A methionine on one of the target's helices sits within reach of all three binding loops of the starting nanobody. The target is a CopG family transcriptional regulator, possibly a single domain of it, and the site spans helices and neighbouring strands. Nothing here is measured: the structures are computed, and each mutation's effect is inferred from the predicted interface.

Target sequence: MNRKIGIVGIIVAERNKNAPLVNQILSEHAEIILARMGIPQKETDTGFISLFVEGNTDRIGSLTGKLGMIKGVTVKSLLISEKEKK

Starting nanobody: QVQLQESGGGLEQPGGSLRLSCATSGVDFRRSQIGWYRQAPGKQRELVATFLTGDNELYADFVEGRFTISRDNAKNTVYLQMNGLRPEDTAVYYCHALSRDPRTGIFIDYWGQGTQVTVSS

Backbone model:
């Protein structure tokens, strides 16, 4: 089975502009997001989001890919393979 | 119009190698997530390998280091080097692009027509 577990770090520049689409993408991938923490830095209009993810590799790729296509959004992930458990 | 055209499939023996190519047009190659999926008869389509944004590539677990994704930005082409082929790698391999339409902002998945890879024992 093709599954990963790990973390995704997201830096959202121009937060007032970009946060709606970022939040929409996170909502669309809720099934792979186990935990989410966000910290705003209002002085620079920047947001920091960290995710704990577990799920299908294709879905994690969709999440990180869509987020990374937004101008001003930086995404990094650290993932390991997860053996399927019965 | 977005076009993804795969080539390089064929018949190979176990342990053999193939190199797949996906020539793209009409997509923003540098800003799209482009990679490979496969579908064997009676199975669901599954990710093989894709470029993520930034400096990361993502491989399915079954690849086990045997396949390498690469790209040529000058030719708008993505490749899949397949080594150590096994019978279970037999499938139609599809090029896939995830792009954001600059006009509407909508994320769109594009698919090629596929190229057949057959690995016989």
């Amino acid at each position: 089975m093709n599954r990963k577990i790990g973390i995704v770090g997201i830096i959202v520049a121009e937060r007032n502009k970009n946060a709606p689409l970022v939040n929409q993408i996170l909502s669309e991938h809720a099934e792979i997001i186990l935990a989410r923490m966000g910290i705003p830095q209002k002085e620079t209009d920047t947001g920091f989001i960290s995710l704990f993810v577990e799920g299908n590799t294709d879905r994690i790729g969709s999440l990180t890919g869509k987020l990374g296509m937004i101008k001003g959004v930086t995404v990094k992930s650290l993932l390991i393979s997860e053996k399927e458990k019965k | 119009q977005v076009q993804l055209q795969e080539s390089g499939g064929g018949l190979e023996q176990p342990g053999g190698s193939l190199r797949l190519s996906c020539a793209t047009s009409g997509v923003d190659f540098r800003r799209s997530q482009i990679g490979w999926y496969r579908q064997a008869p009676g199975k669901q389509r599954e990710l093989v390998a894709t470029f993520l944004t930034g400096d990361n590539e993502l491989y399915a677990d079954f690849v086990e280091g045997r396949f390498t994704i690469s790209r040529d930005n000058a030719k708008n082409t993505v490749y899949l080097q397949m080594n150590g082929l096994r019978p279970e790698d037999t499938a139609v391999y599809y090029c896939h692009a995830l792009s954001r339409d600059p006009r509407t902002g909508i994320f769109i998945d594009y698919w090629g027509q596929g190229t057949q890879v057959t690995v016989s024992s």

Numbering runs sequentially along each chain rather than by an antibody scheme, and all mutations are in the binder. The methionine is target M69, which binder T53, L98 and F107 rest against. In the binder's framework, Y37 and L47 meet target D58, while D61 forms a salt bridge with target K4. Each variant is made from the running best and compared with it, beginning with the starting design.

What happens with S to V at position 32, Q to H at position 33 and F to Q at position 107? In CDR1, S32 grazes target M69, and Q33 grazes G61, S62, G65 and M69. In CDR3, F107 lies against target I25, K66 and M69.

Result: The variant is predicted to diminish binding sharply, and no reliable pose emerges. A polar amide is probably a poor substitute for a ring on this greasy patch, though the CDR1 mutations may contribute.

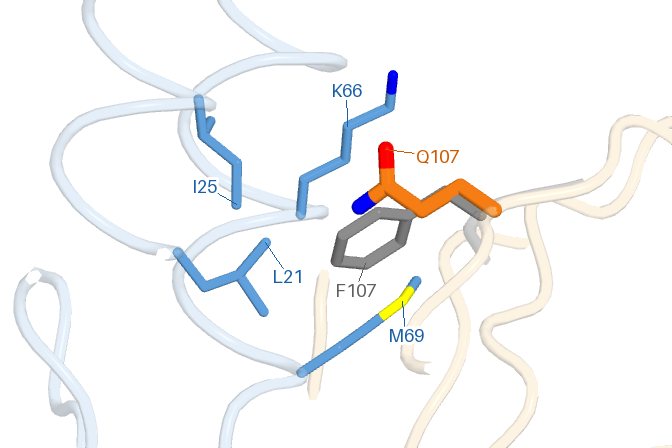
F to Q at position 107, overlaid on the earlier pose near target L21, I25, K66 and M69, with the old side chain gray, the new one orange and target residues blue. The close-ups each come from a single predicted structure, whose polar contacts are dashed; the discussion ignores those that don't recur across predictions.

How does the design fare with L to F at position 58 and F to W at position 107? L58, in CDR2, rests on target T57, and F107 covers the patch beside target M69.

Result: The pair is expected to hurt badly, leaving the placement uncertain. Both side chains grow, so crowding at either is plausible.

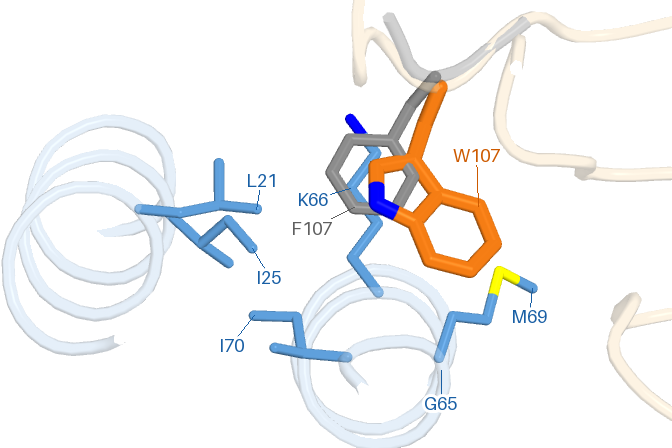
F to W at position 107, overlaid on the earlier pose near target L21, I25, G65, K66, M69 and I70.

What follows from L to N at position 52, S to R at position 99 and F to Q at position 107? L52, in CDR2, lies on target G61. In CDR3, S99 skims target M69 and F107 presses against it.

Result: These mutations are predicted to diminish binding, with no dependable pose. Replacing leucine and phenylalanine with amides may cost nonpolar contact, and the arginine's part is unknown.

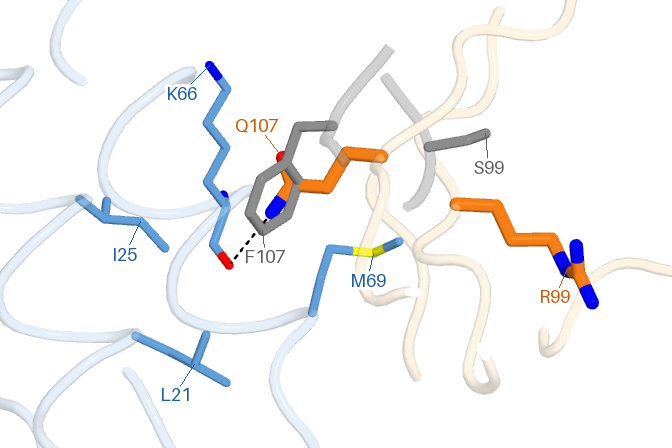
F to Q at position 107 and S to R at position 99, with target L21, I25, K66 and M69.

What about T to D at position 53, Y to W at position 59 and S to D at position 99? T53 sits against target G68 and M69, the backbone of Y59 hydrogen bonds to target K4, and S99 skims target M69.

Result: This set is expected to hurt a great deal, and the complex cannot be modelled with confidence. Burying carboxylates near a methionine would be costly, which may be the reason.

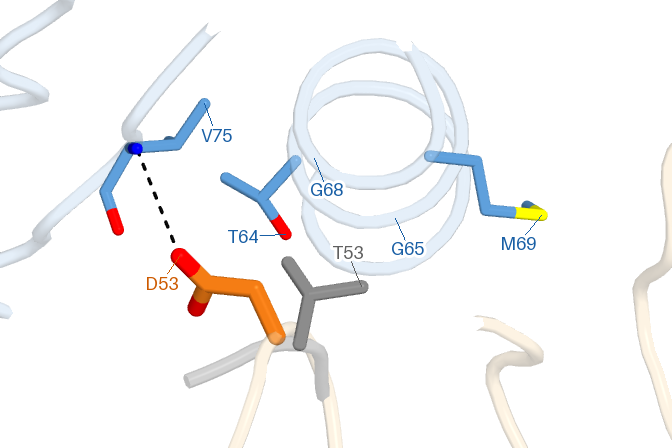
T to D at position 53, with target T64, G65, G68, M69 and V75.

What comes of L to P at position 52 and D to G at position 55? Both are in CDR2, where L52 lies on target G61 and D55 makes no lasting contact.

Result: The pair is predicted to boost binding greatly and becomes the running best. P52 only brushes target G61, T64 and G65, but G55 pairs backbone to backbone with target V75. Binder G54 now does the same with target T64, and T53 hydrogen bonds to the backbone of target G65 and M69. Proline restricts a backbone while glycine permits unusual turns, so together they probably reshape the loop to fit.

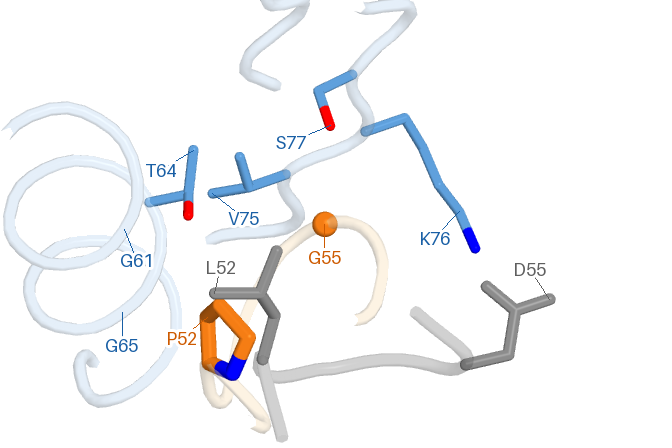
L to P at position 52 and D to G at position 55, with target G61, T64, G65, V75, K76 and S77.

How do P to L at position 52, G to K at position 54 and F to R at position 107 compare? P52 brushes the target helix, G54 bonds through its backbone to target T64, and F107 lies on target I25, K66 and M69.

Result: Predicted binding is greatly diminished, and no trustworthy pose remains. The CDR2 mutations may distort the turn, while arginine would put a positive charge beside target K66.

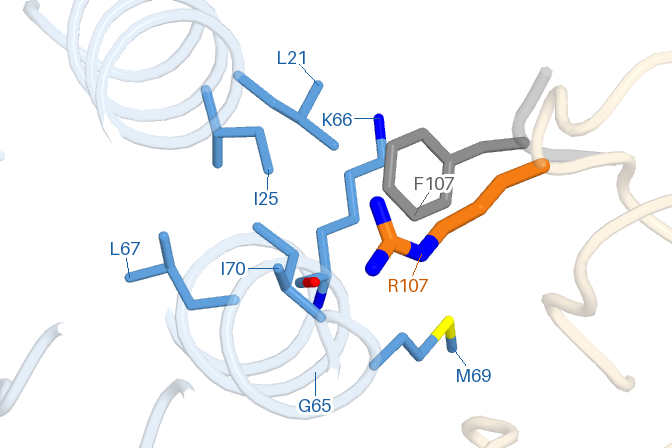
F to R at position 107, overlaid on the earlier pose near target L21, I25, G65, K66, L67, M69 and I70.

What happens with T to L at position 53 and F to E at position 107? T53 bonds to the backbone of target G65 and M69 and rests on G68 and M69. F107 also leans on target M69.

Result: These are expected to hurt severely. The binder adopts a different pose, with L53 making no stable contact and E107 lying against target R36, backbone bonded to backbone. Losing both the hydroxyl and the ring probably leaves too little to hold the original site.

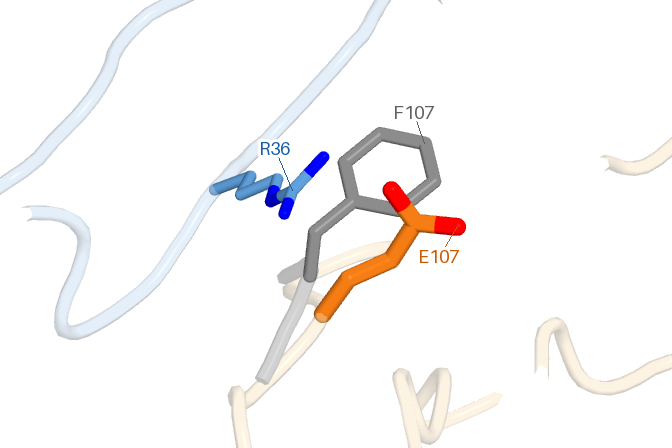
F to E at position 107, with the old binder overlaid on the new pose near target R36.

What is the effect of Q to Y at position 33, G to W at position 55 and R to V at position 100? Q33 now bonds to the backbone of target G61, G55 pairs with target V75, and R100, in CDR3, grazes target L21 and M69.

Result: A steep drop in binding is predicted, with no clear pose. Large rings may not fit where the binder approaches the target's backbone so closely.

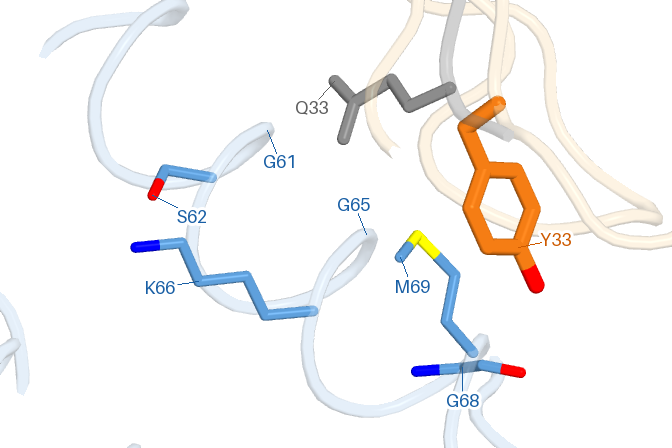
Q to Y at position 33, with target G61, S62, G65, K66, G68 and M69.

And Q to N at position 33, L to S at position 98 and F to W at position 107? Q33 reaches the backbone of target G61, while L98 and F107 both lie against target K66 and M69.

Result: The combination is expected to hurt greatly and yields no credible pose. Asparagine may fall short of the target backbone, serine offers little nonpolar surface, and tryptophan may be too wide. Any of these could matter.

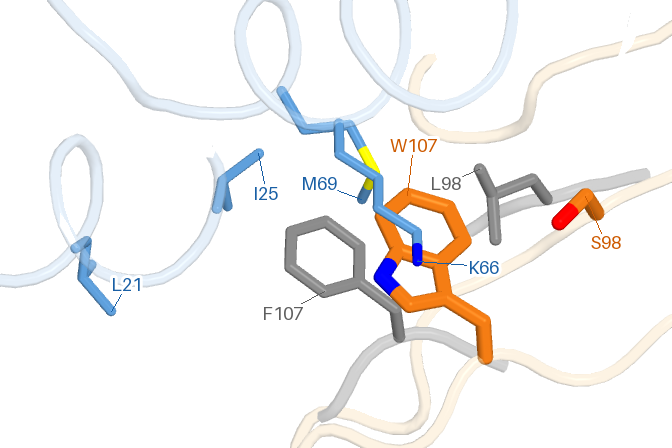
F to W at position 107 and L to S at position 98, with target L21, I25, K66 and M69.

What do N to E at position 56, R to F at position 100 and I to A at position 106 do? N56 bonds to the backbone of target S77, R100 grazes target L21 and M69, and I106 has no consistent contact.

Result: The variant is expected to help and becomes the running best. E56 bonds to target S77 through its own backbone, while its side chain lies along target L79 and bonds to that residue's backbone. F100 settles onto target L21 and M69, and A106 stays clear. Longer reach along the strand and fuller nonpolar cover are both plausible reasons.

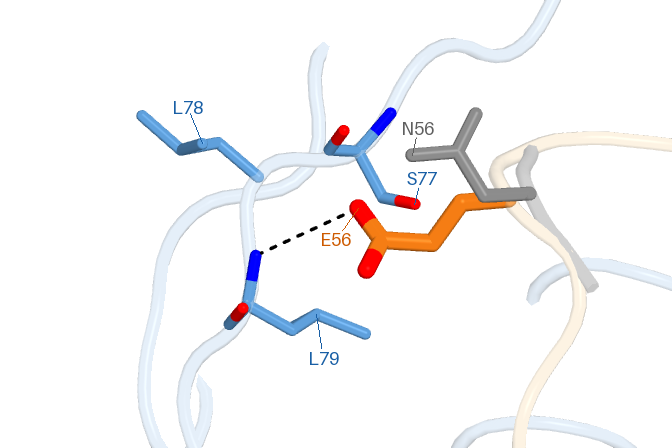
N to E at position 56, with target S77, L78 and L79.

How about E to K at position 57 and S to T at position 99? E57, in CDR2, has no regular target partner, and S99 skims target M69.

Result: Predicted binding is essentially unchanged, so neither mutation is kept. K57 finds no partner either, T99 still skims target M69, and binder L58 picks up contact with target I60. Both mutated positions seem peripheral enough to accept these swaps.

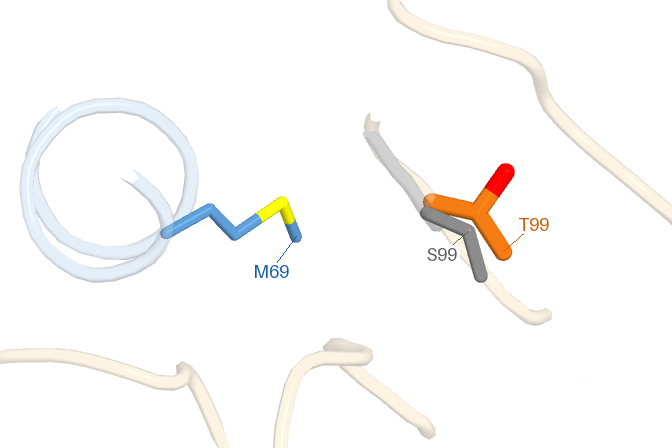
S to T at position 99, with target M69.

What follows from S to V at position 32 and L to A at position 58? S32 grazes target M69, and L58 rests on target T57.

Result: The pair is predicted to diminish binding heavily, and the pose becomes unreliable. Alanine may leave a gap over target T57, or the branched valine may disturb CDR1.

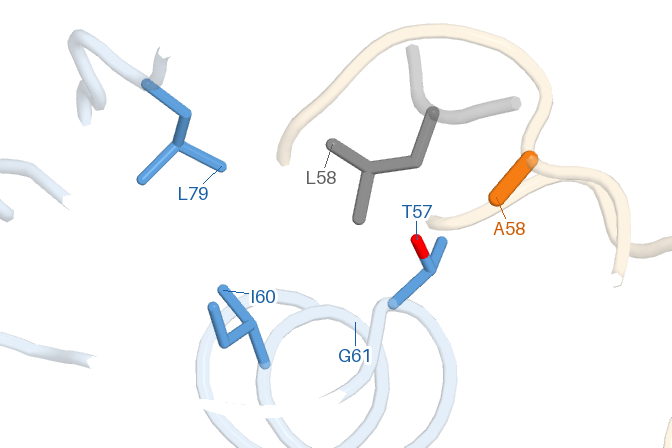
L to A at position 58, with target T57, I60, G61 and L79.

How does the binder respond to L to F at position 58, L to A at position 98 and F to W at position 107? L58 meets target T57, while L98 and F107 share target K66 and M69.

Result: Together they are expected to hurt badly, with no convincing placement. All three remain nonpolar but change size, which suggests that shape matters as well as greasiness.

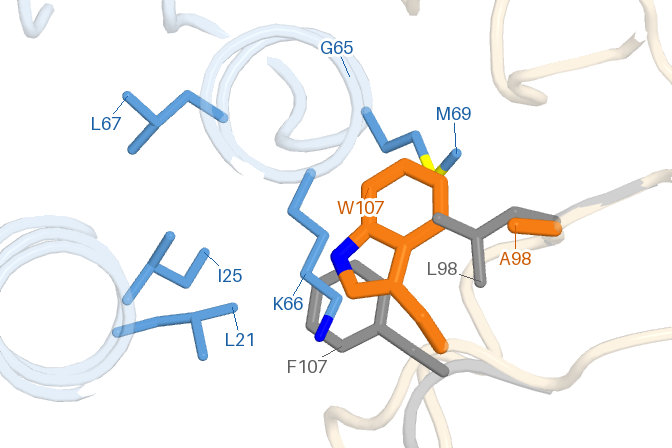
F to W at position 107 and L to A at position 98, overlaid on the earlier pose near target L21, I25, G65, K66, L67 and M69.

What happens with P to L at position 52, G to D at position 55 and I to V at position 108? P52 brushes target G61, T64 and G65, G55 pairs with target V75, and I108, in CDR3, makes no lasting contact.

Result: A large loss of binding is predicted. L52 lies on target G61 again, but D55 and V108 have no stable partners. Binder E56 gains a bond to the backbone of target S77, while Q33 and T53 lose theirs to target G61, G65 and M69. This supports the idea that positions 52 and 55 act through loop shape.

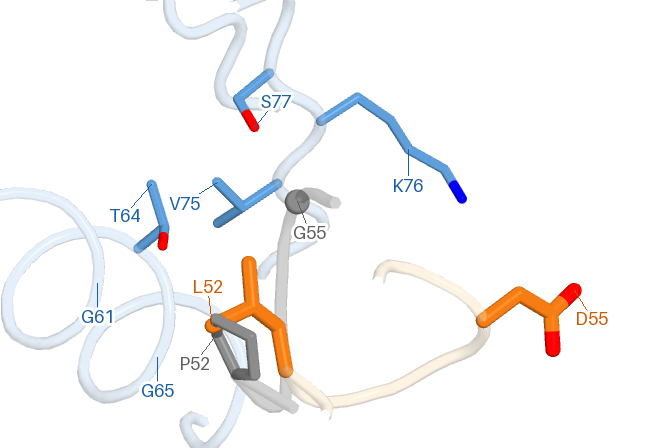
P to L at position 52 and G to D at position 55, with target G61, T64, G65, V75, K76 and S77.

What about S to Y at position 32, G to Q at position 54 and L to M at position 98? S32 grazes target M69, G54 bonds to target T64, and L98 lies on target K66 and M69.

Result: The variant is expected to hurt substantially. Y32 and M98 keep their predecessors' contacts. Q54 gives up target T64, bonds to the backbone of G68, V73 and V75, and rests on G68 and T74. Binder T53 trades its bond to target G65 for one to G68, and Q33 loses target G61. The added side chain probably displaces the loop, so new hydrogen bonds need not mean a better fit.

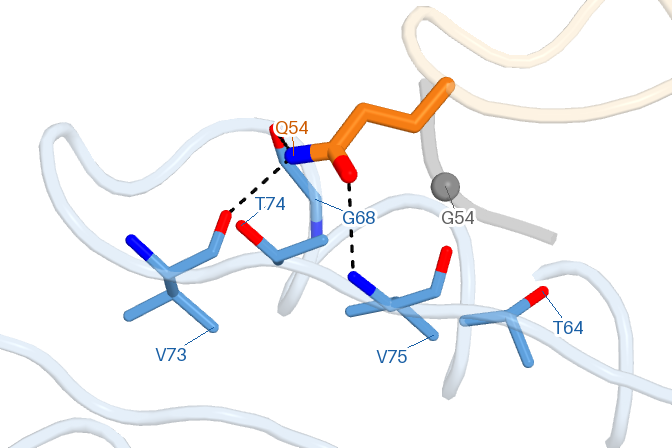
G to Q at position 54, with target T64, G68, V73, T74 and V75.

What comes of G to L at position 54, G to S at position 55 and F to E at position 107? The glycines pair with the backbone of target T64 and V75, and F107 covers target I25, K66 and M69.

Result: These mutations are predicted to diminish binding drastically, with no secure pose. Side chains may strain the glycine turn, and a carboxylate is likely ill suited to the nonpolar patch, even with target K66 nearby.

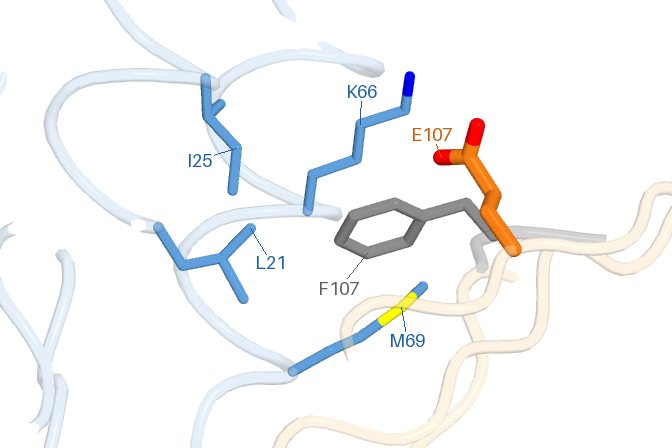
F to E at position 107, overlaid on the earlier pose near target L21, I25, K66 and M69.

How do P to I at position 52, G to D at position 55 and F to R at position 100 fare? P52 brushes target G61, T64 and G65, G55 pairs with target V75, and F100 rests on target L21 and M69.

Result: They are expected to hurt greatly. I52 keeps proline's light contacts, but D55 loses target V75 and R100 retains only target M69. Binder Q33 and T53 again lose their bonds to the helix, while E56 and D61 add contacts with target S77 and S81. The recurring pattern points toward position 55, although proline is removed both times too.

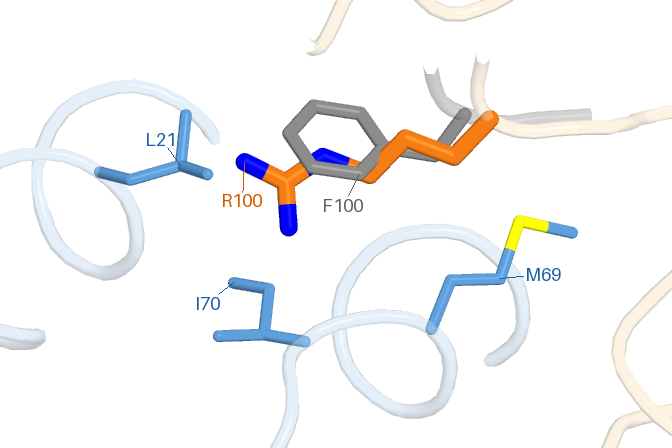
F to R at position 100, with target L21, M69 and I70.

What is the effect of R to E at position 31, S to T at position 99 and I to P at position 108? R31, in CDR1, and S99 both graze target M69, while I108 makes no lasting contact.

Result: The variant is predicted to boost binding and becomes the running best. E31 and T99 still only graze target M69, and P108 stays clear, so their contacts do not explain the gain. Altered charge or a stiffer CDR3 might.

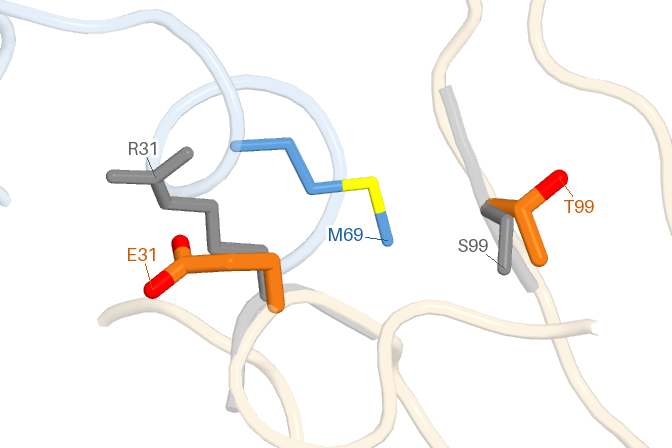
R to E at position 31 and S to T at position 99, with target M69.

What happens with Y to S at position 59 and F to Y at position 107? Y59 bonds through its backbone to target K4, and F107 now lies against target L21, I25, K66 and M69.

Result: The pair is expected to make little difference and is not carried forward. S59 keeps the bond, which needs no particular side chain. Y107 loses target L21 but holds the rest of the patch and bonds to the backbone of K66. Binder T53 loses its bond to target M69, and G54 its backbone pairing with target T64. Gains and losses may cancel, and a similarly sized ring appears acceptable.

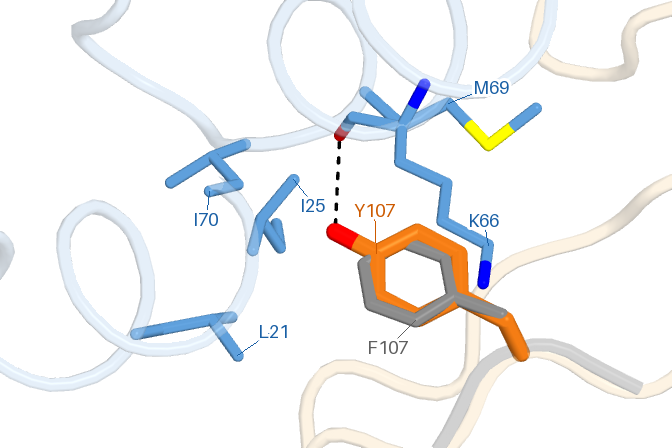
F to Y at position 107, with target L21, I25, K66, M69 and I70.

The best design overall carries E31, P52, G55, E56, T99, F100, A106 and P108. It is predicted to bind far better than the starting nanobody, and its interface is modelled with confidence.

Final nanobody: QVQLQESGGGLEQPGGSLRLSCATSGVDFRESQIGWYRQAPGKQRELVATFPTGGEELYADFVEGRFTISRDNAKNTVYLQMNGLRPEDTAVYYCHALTFDPRTGAFPDYWGQGTQVTVSS

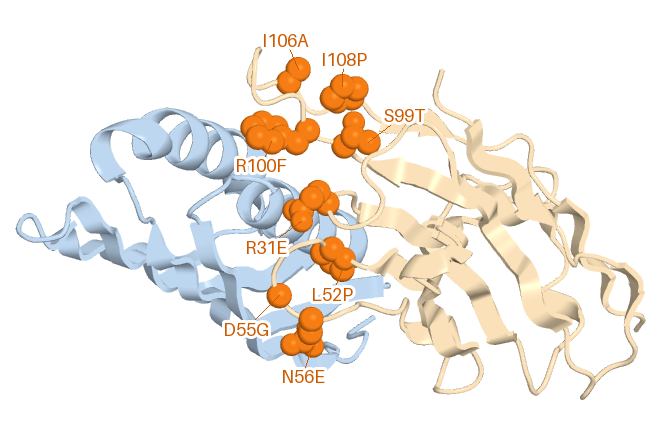
The whole final complex, with the target pale blue, the binder pale orange and side chains that differ from the start as orange spheres.

Because the mutations always come in groups, the preferences at single positions are inferences. The predictions favor nonpolar cover for target L21, I25, K66 and M69, supplied by binder L98, F100 and a phenylalanine, or possibly tyrosine, at 107. They also favor a compact CDR2 turn that meets the target's backbone: proline at 52, threonine at 53 and glycines at 54 and 55, followed by a glutamate at 56 that reaches target S77 and L79. Binder Q33 bonds to target G61, and L58 rests on target T57. The framework contacts, Y37 and L47 near target D58 and D61 at the target's N-terminal strand, persist in the final design but are never varied.

The predictions disfavor variants that put side chains on the CDR2 glycines, replace T53 or Q33, resize L58 or shrink L98. They likewise disfavor those with a charge, an amide or tryptophan at 107. Binder positions 57 and 59 look more forgiving.